# Side-chain swaps in a minibinder against a DUF1311 protein

The target is a DUF1311 domain-containing protein from Luteibacter anthropi.

Target sequence: MWCKSISAVLLFTTILNSSVALAKQSSADRPAEIGLRLSYQECINASGGVNPAMRDCMSVEFAFQDERLNAVYKKLMGTLVAEEKQLLRNEERSWIRHKDAACSAGDEPGQTDEVTAYDCVVIETARRAQELEHRIGK

Starting binder, the initial parent sequence: NKKPIPIRAQYIDEIQEAAKSGNEDVVKDLAEFMAKYLSGEQAEKIYEEGAEEILESEEGTEEAIKMLKLLKKYIEEFKKKLNQ

Computed backbone of the complex, before any changes:
């Protein structure tokens, strides 16, 4: 009786492990890496590619990520001495220049170019917030 | 379509540091940066927020108030130059 169970268990285990492992790794890693919320991707997916609906999704996520960045900036500043505070101010000015250049919609932007640029700003804001959070040691 | 001010905390921090510095060159440098990266409406809103904290605190000296007025003046001047 239990000898027959060994064969069935091996086949069952192999099939389940392959499917579950691939699904979890694929869905869990990307939004969590820089702190984008799952609701952002869900909102974009639900928009059906309609530009005003996508911009609304981006506005909501930007507000969250910008508040996150502001909070960590204040926290990090509270840990720094005067020279280090000035270095951070210089860094954030450089980051603002980088974001503005990297997320430009171009010279003659259409609605799709503006939406692409906005998504870039959301991503860059989340990435910067994460970078500063790591400097606090969390 | 609301257009929030990116990283508001940094701008408010720099406004307050420039006002307390008593240094016109620091104020002018900040004004040029704000004029370039903020819309006129955004710069006005963030200026008012940063100035309010100075005016409400013990740090609201005559010198700091003078520096805030200079900051506002320079932001407007740099905005005009950028539109040309």
């Amino acid at each position: 009786m239990w000898c027959k169970s060994i064969s069935a268990v091996l086949l069952f285990t192999t099939i389940l492990n392959s499917s579950v492992a691939l699904a979890k790794q694929s869905s869990a890693d990307r939004p969590a890496e820089i702190g984008l919320r799952l609701s952002y991707q869900e909102c974009i997916n639900a928009s059906g590619g309609v530009n005003p609906a996508m911009r609304d999704c981006m506005s909501v996520e930007f507000a969250f990520q910008d508040e996150r960045l502001n909070a960590v900036y204040k926290k990090l500043m509270g840990t720094l001495v005067a020279e280090e505070k000035q270095l951070l101010r210089n860094e954030e000015r450089s980051w603002i220049r980088h974001k503005d250049a990297a997320c430009s919609a171009g010279d003659e932007p259409g609605q799709t170019d503006e939406v692409t640029a906005y998504d870039c700003v959301v991503i860059e804001t989340a990435r910067r917030a994460q970078e500063l959070e790591h400097r606090i040691g969390k | 379509n609301k257009k929030p001010i990116p990283i508001r905390a940094q701008y408010i921090d720099e406004i307050q540091e420039a006002a307390k510095s008593g240094n016109e060159d620091v104020v002018k440098d900040l004004a040029e940066f704000m004029a370039k990266y903020l819309s006129g409406e955004q710069a006005e809103k963030i200026y008012e927020e940063g100035a309010e904290e100075i005016l409400e605190s013990e740090e609201g000296t005559e010198e700091a108030i003078k520096m805030l007025k200079l900051l506002k003046k320079y932001i407007e001047e740099f905005k005009k130059k950028l539109n040309q």

All structures and outcomes here are computed rather than measured, with each effect on binding inferred from a predicted complex and the score of its interface.

## Ala9Val/Asp13Val

The mutant Ala9Val/Asp13Val is far inferior by the score. In the parent sequence, Ala9 of the binder's first helix nestles against target Asn70, Tyr73 and Lys74, while Asp13 hydrogen-bonds to target Tyr73 and forms a salt bridge with Arg89. Valine is bulkier than alanine and can make neither of the aspartate's bonds. The mutant cannot be placed reliably, and either swap could be responsible.

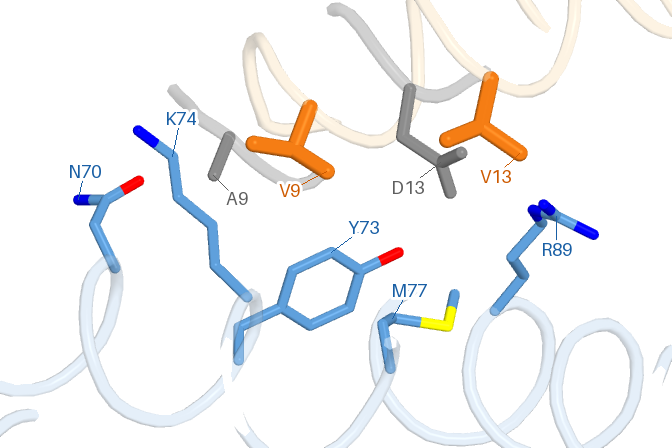
Ala9Val/Asp13Val overlaid on the parent pose, with old side chains in gray, new ones in orange, and target Asn70, Tyr73, Lys74, Met77 and Arg89 in blue. The close-ups each come from a single predicted structure, whose polar contacts are dashed; the discussion ignores those that don't recur across predictions.

## Ala9Ser/Tyr37Ile

Predicted affinity is lower for Ala9Ser/Tyr37Ile. Binder Ser9 adds a hydrogen bond to the backbone of target Asn70 but loses touch with Tyr73. In the binder's second helix, Tyr37 spans target Ile96, Arg97 and Asp100, whereas the shorter isoleucine reaches only Ile96. The lost surface may outweigh the new bond.

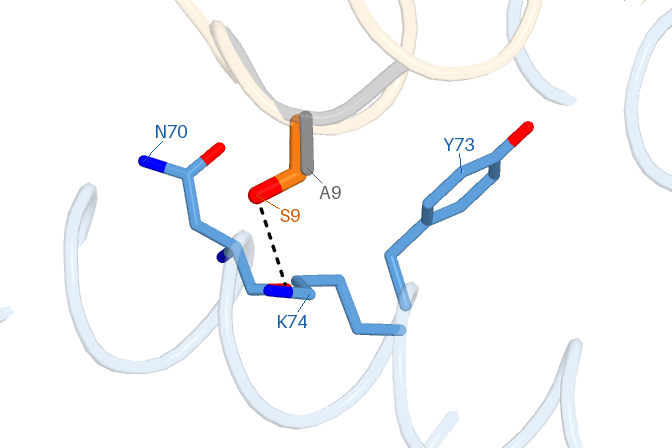
Ala9Ser beside target Asn70, Tyr73 and Lys74.

## Ile5Ser/Glu14Gln

Ile5Ser/Glu14Gln has a strongly negative predicted effect, and no dependable complex emerges. Ile5, in the binder's N-terminal loop, only grazes target Asp66. Glu14, in the first helix, lies against target Arg89 and forms a salt bridge with Arg93. Glutamine keeps the shape but removes the charge, a plausible cost beside two arginines, although the serine may also contribute.

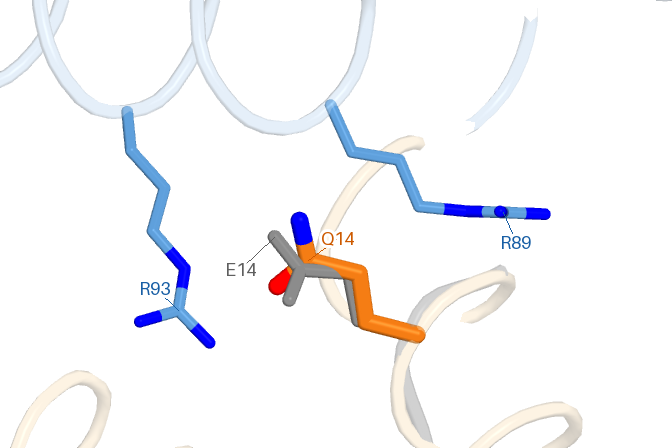
Glu14Gln overlaid on the parent pose near target Arg89 and Arg93.

## Asp13His/Glu17Pro

With Asp13His/Glu17Pro, predicted affinity is much lower. Binder His13 rests against target Tyr73 and Lys74, but the aspartate's hydrogen bond and salt bridge are gone. Binder Glu17 lies along target Arg89, which proline scarcely reaches. The pair removes two acids from around that arginine, and proline, lacking a backbone amide hydrogen, may also strain the first helix.

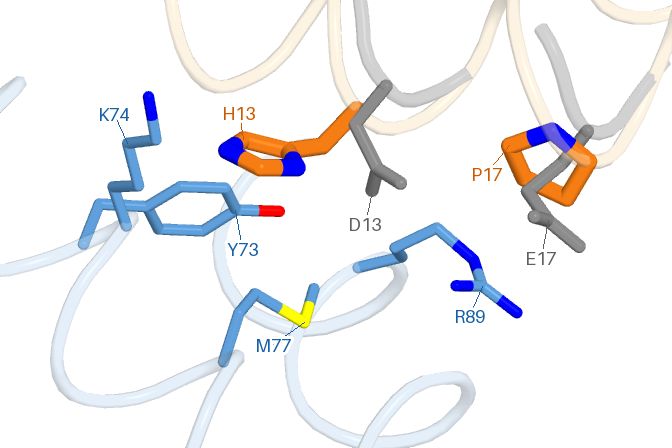
Asp13His/Glu17Pro with target Tyr73, Lys74, Met77 and Arg89.

## Pro6Leu/Phe33Tyr

Pro6Leu/Phe33Tyr is greatly inferior by the score. Phe33, in the binder's second helix, covers target Arg93, Ile96 and Arg97; tyrosine retains only Arg93, perhaps because its hydroxyl fits poorly there. Binder position 6 stays peripheral, but neighboring Ile7 loses its backbone hydrogen bond to target Asp66 while gaining contact with Trp95. Removing the rigid proline may let the loop rearrange.

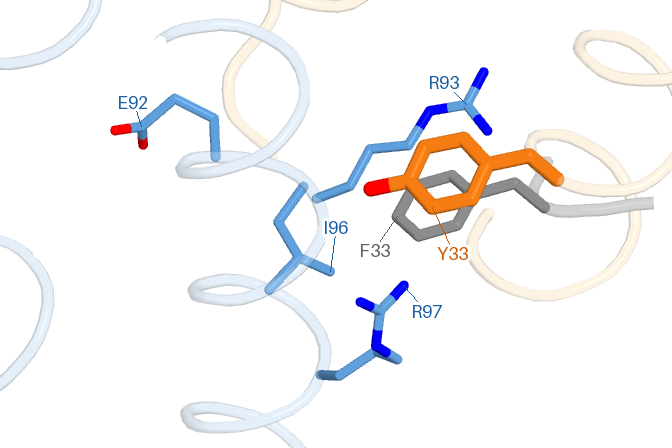
Phe33Tyr among target Glu92, Arg93, Ile96 and Arg97.

## Ala9Trp/Glu14Arg

The predicted effect of Ala9Trp/Glu14Arg is sharply negative, with no trustworthy binding arrangement. Tryptophan puts a large double ring where the binder's alanine sits close to target Asn70, Tyr73 and Lys74. Arginine replaces the acidic partner of target Arg93 with a like charge. Crowding and repulsion are both reasonable explanations.

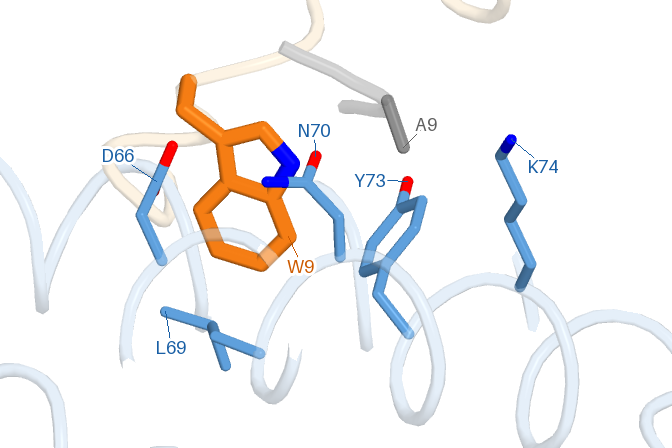
Ala9Trp overlaid on the parent pose beside target Asp66, Leu69, Asn70, Tyr73 and Lys74.

## Asp13Glu/Phe33Trp

Asp13Glu/Phe33Trp gives much lower predicted affinity. Binder Glu13 preserves the salt bridge to target Arg89 but no longer hydrogen-bonds to Tyr73, and binder Ala9 loses contact with target Lys74. Binder Trp33 touches the same three residues as phenylalanine. The longer side chains may disturb a close fit, but these modest contact changes do not fully explain so large a drop.

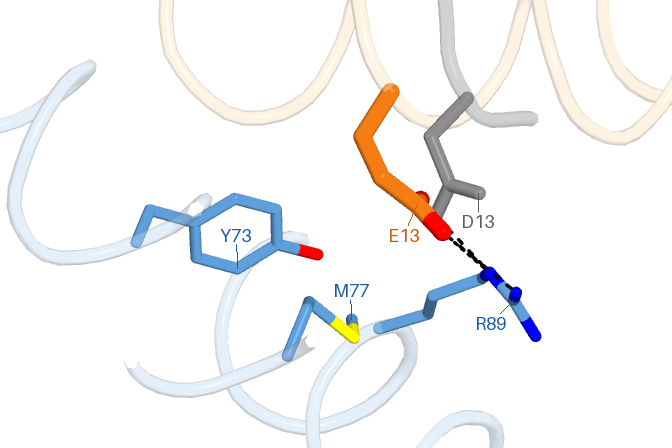
Asp13Glu beside target Tyr73, Met77 and Arg89.

## Phe33Leu/Tyr37Lys

By the score, Phe33Leu/Tyr37Lys is far inferior, and its position on the target is uncertain. The swaps remove both rings with which the binder's second helix covers target Ile96 and Arg97. Leucine offers less surface, and lysine would bring positive charge near that arginine, which its possible attraction to target Asp100 may not offset.

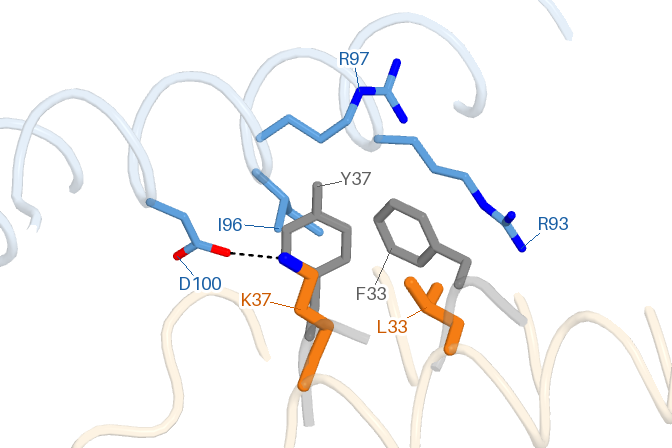
Phe33Leu/Tyr37Lys with target Arg93, Ile96, Arg97 and Asp100.

## Tyr11His/Phe33Pro

For Tyr11His/Phe33Pro, the predicted effect is strongly negative. In the parent sequence, Tyr11 and Phe33 reach target Ile96 from different helices. Histidine is smaller and more polar than tyrosine, while proline removes a ring and may kink the second helix. No reliable complex is obtained, so damage to the fold cannot be distinguished from lost contact.

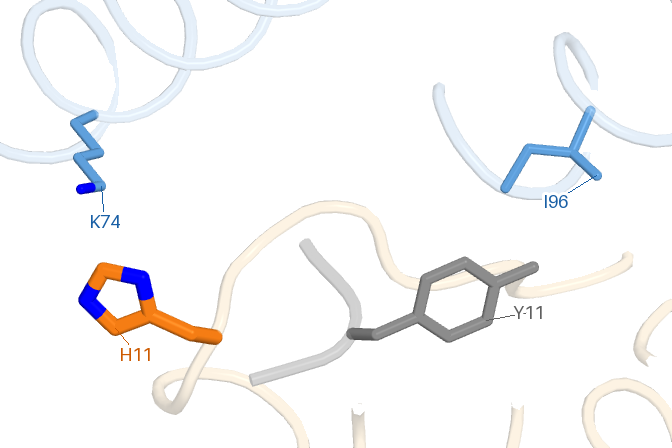
Tyr11His overlaid on the parent pose with target Lys74 and Ile96.

## Asp13Asn/Glu14Lys

Predicted affinity is far lower with Asp13Asn/Glu14Lys, and the binder finds no convincing placement. Asparagine resembles aspartate in size but cannot form its salt bridge with target Arg89. Lysine reverses the charge facing target Arg93. The first helix thus probably loses attraction to one arginine and repels the other.

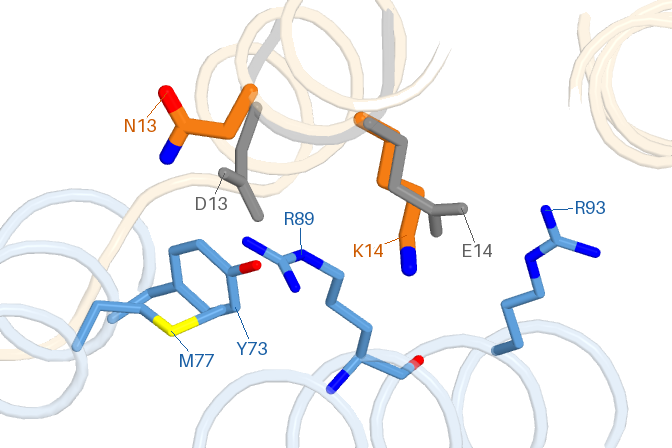
Asp13Asn/Glu14Lys overlaid on the parent pose near target Tyr73, Met77, Arg89 and Arg93.

## Glu14Arg/Glu17Ile

Glu14Arg/Glu17Ile is markedly inferior by the score and yields no credible docking arrangement. Both original glutamates lie against target Arg89, and binder Glu14 also pairs with target Arg93. Replacing them with a base and a hydrocarbon likely spoils the charge match. The starting binder remains the parent sequence.

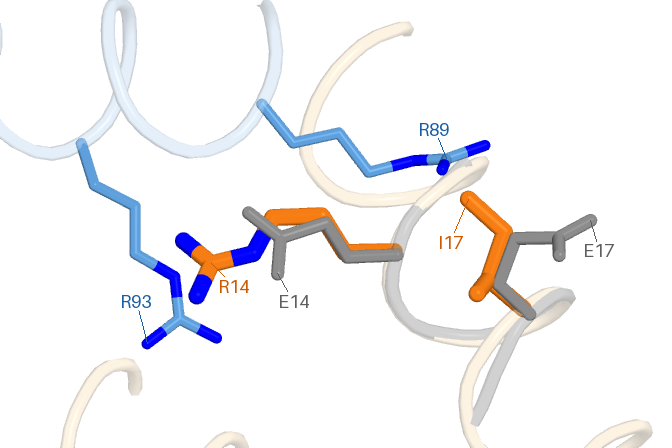
Glu14Arg/Glu17Ile overlaid on the parent pose beside target Arg89 and Arg93.

## Ile7His/Arg8Lys

The predicted effect of Ile7His/Arg8Lys is positive. Binder Ile7, at the end of the loop, sits among target Leu69, Tyr73, Glu92 and Ile96. Histidine trades the Ile96 contact for Trp95 and adds hydrogen bonds to target Asn70 and Glu92, keeping the backbone bond to Asp66. A polar ring seems to suit this partly polar pocket.

Binder Lys8 hydrogen-bonds through its backbone to target Asn70, just as arginine does. The visible gains are therefore at position 7, although the swaps are not tested separately. Both are carried into the parent sequence.

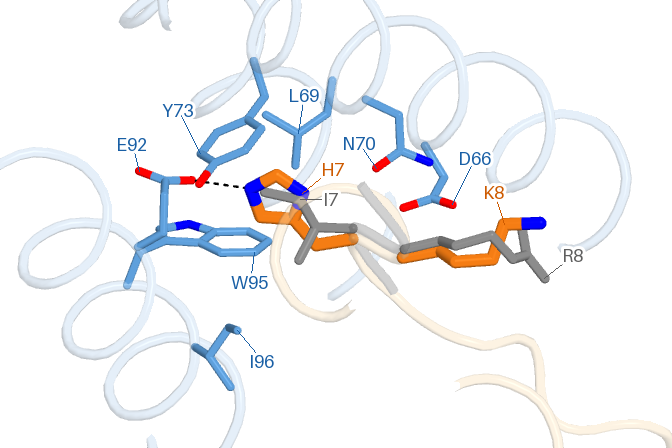
Ile7His/Arg8Lys with target Asp66, Leu69, Asn70, Tyr73, Glu92, Trp95 and Ile96.

## Pro4Ile/His7Lys

Pro4Ile/His7Lys leaves predicted affinity about the same. In the binder's loop, Ile4 keeps proline's contact with target Phe62 and adds Ala63. Binder Lys7 exchanges histidine's side-chain hydrogen bonds for a salt bridge to target Glu92, and touches Ile96 instead of Tyr73. Binder Tyr11 loses contact with target Ile96. Gains and losses appear to balance, and neither swap is kept.

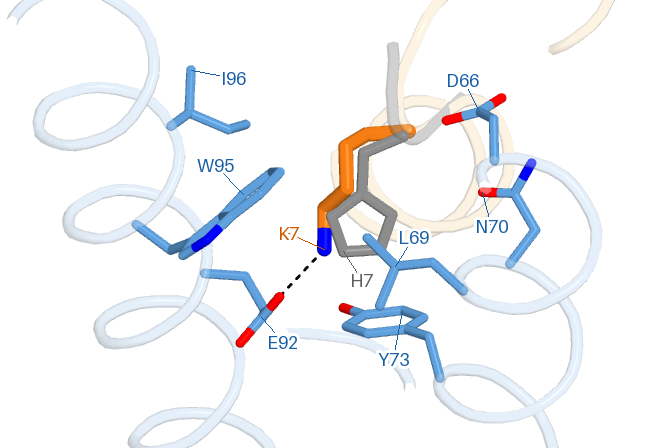
His7Lys among target Asp66, Leu69, Asn70, Tyr73, Glu92, Trp95 and Ile96.

## Ile5Leu/Gln10Phe

The mutant Ile5Leu/Gln10Phe is superior by the score. Gln10, in the binder's first helix, touches only target Tyr73 and Glu92. Phenylalanine keeps both and extends to Arg89, Arg93 and Ile96. Arginine has a hydrocarbon stem and a flat tip, so even this charged region can accommodate an aromatic ring.

Binder Leu5, like isoleucine, merely brushes target Asp66, and binder His7 lies less closely against target Glu92 while keeping its hydrogen bond. The broader coverage at position 10 is the likelier source of the gain, though it is not isolated. Both swaps join the parent sequence.

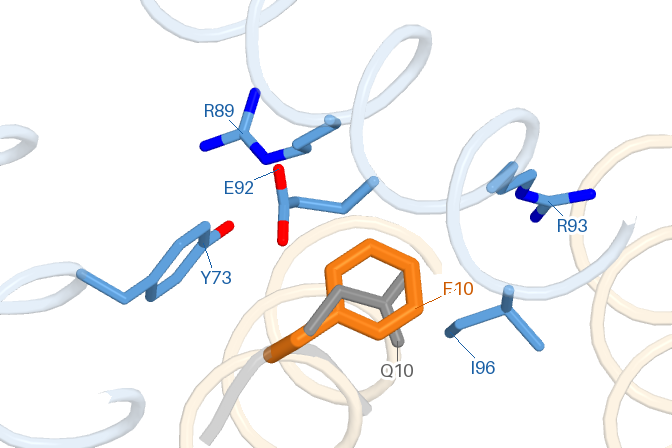
Gln10Phe among target Tyr73, Arg89, Glu92, Arg93 and Ile96.

## Asp13Gly/Glu14Lys

Asp13Gly/Glu14Lys has much lower predicted affinity than the updated parent sequence. Binder Gly13 makes no lasting contact, giving up the bonds to target Tyr73 and Arg89. Binder Lys14 places positive charge close to target Arg93, where glutamate forms a salt bridge. The binder also shifts on the target, consistent with lost anchoring and added repulsion.

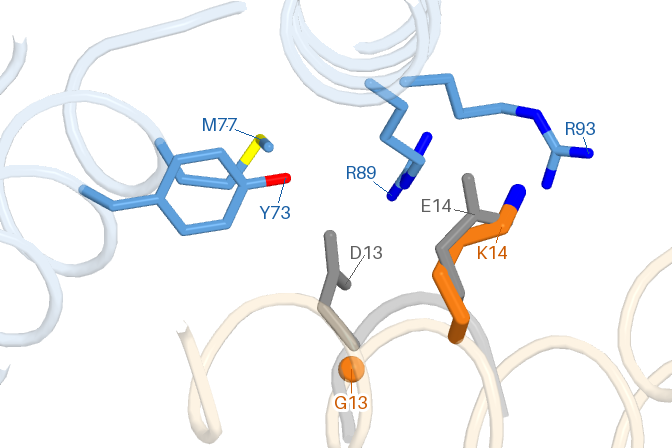
Asp13Gly/Glu14Lys with target Tyr73, Met77, Arg89 and Arg93.

## Asp13Val/Glu14Gln

The predicted effect is negative for Asp13Val/Glu14Gln. Binder Val13 still touches target Tyr73, and Gln14 still lies against target Arg89, but the hydrogen bond and both salt bridges from these positions disappear. The drop is smaller than with Asp13Gly/Glu14Lys, possibly because some contact survives and no like charge is introduced. It is also smaller than in the earlier mutants carrying either swap, which had different accompanying swaps and a different parent sequence.

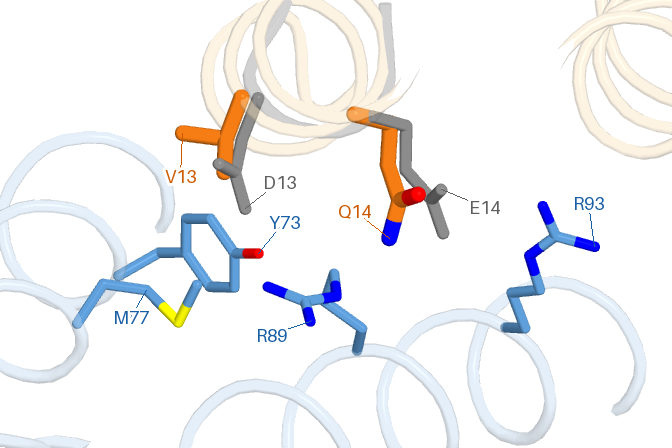
Asp13Val/Glu14Gln beside target Tyr73, Met77, Arg89 and Arg93.

## His7Phe/Phe10Leu

By the score, His7Phe/Phe10Leu is roughly equal to the parent sequence. Binder Phe7 gives up histidine's side-chain hydrogen bonds but lies against target Glu92 and Ile96 as well as Leu69, Tyr73 and Trp95. Binder Leu10 retains target Tyr73, Arg89 and Glu92 while losing Arg93 and Ile96. The ring at position 7 may compensate by covering that isoleucine. The parent sequence is retained.

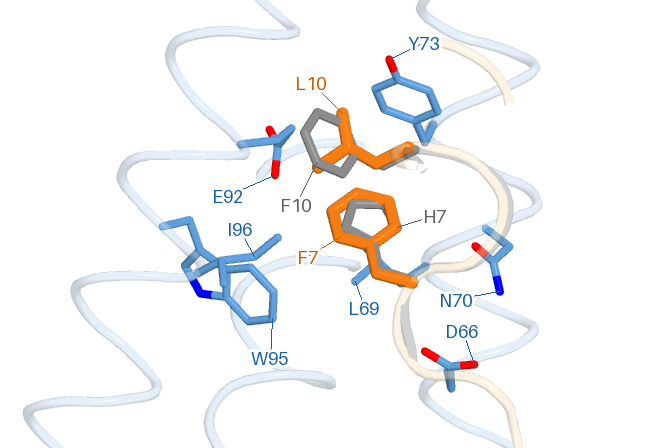
His7Phe/Phe10Leu with target Asp66, Leu69, Asn70, Tyr73, Glu92, Trp95 and Ile96.

## Glu17Gln/Leu30Phe

With Glu17Gln/Leu30Phe, the predicted effect is about neutral. In the current parent sequence, Glu17 forms a salt bridge with target Arg89; glutamine loses the bridge but keeps the contact. In the binder's second helix, Phe30 settles against target Arg93, which leucine hardly reaches, and binder Asp13 makes closer contact with target Arg89. Either the bridge matters little or these gains offset it. Neither swap is adopted.

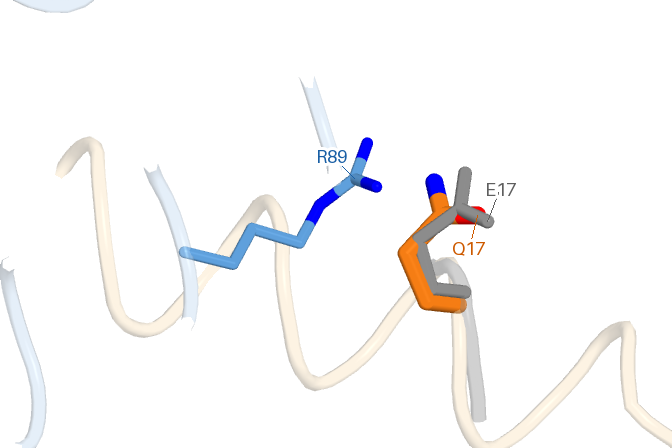
Glu17Gln beside target Arg89.

## The resulting design and what the target favors

The best design carries Ile5Leu/Ile7His/Arg8Lys/Gln10Phe. It is far superior to the starting binder by the score, and its interface is predicted with confidence.

Final sequence: NKKPLPHKAFYIDEIQEAAKSGNEDVVKDLAEFMAKYLSGEQAEKIYEEGAEEILESEEGTEEAIKMLKLLKKYIEEFKKKLNQ

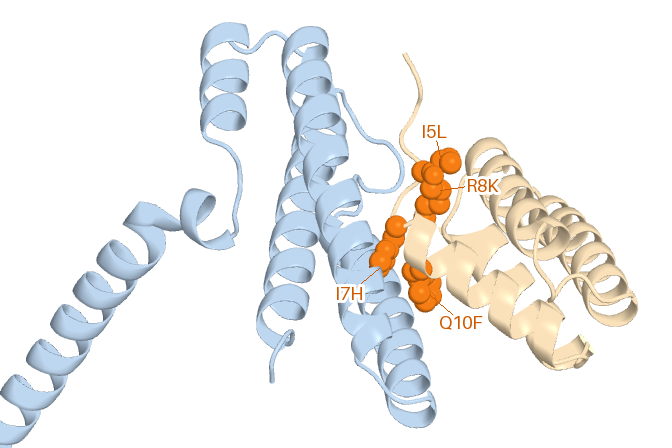
The final complex, with the target in pale blue, the binder in pale orange, and side chains that differ from the start as orange spheres.

The predictions favor a binder that covers the helical surface around target Tyr73 and Ile96 while presenting acids to Arg89 and Arg93. Because every swap is tested in a pair, preferences at single positions remain inferences.

Binder positions 7 to 9 attach through backbone hydrogen bonds to target Asp66 and Asn70. Position 7 suits histidine, which both fills its pocket and bonds to target Asn70 and Glu92, although lysine and phenylalanine do about as well in their respective pairs. Position 9 appears best kept as alanine. Position 10 favors a sizeable hydrophobic side chain, with phenylalanine giving the broadest coverage.

The favored acids are binder Asp13, which engages both target Tyr73 and Arg89, and Glu14, which pairs with target Arg93. Binder Asp29 also forms a salt bridge with that arginine but is untested, while the charge at position 17 seems more negotiable. Binder Tyr11, Phe33 and Tyr37 complete the aromatic cover over target Ile96, and every mutant that alters one of them is inferior by the score.

The predictions argue against neutralizing or reversing the charges at binder positions 13 and 14, adding bulk at position 9, replacing the rings at positions 33 and 37, and putting proline within either contacting helix.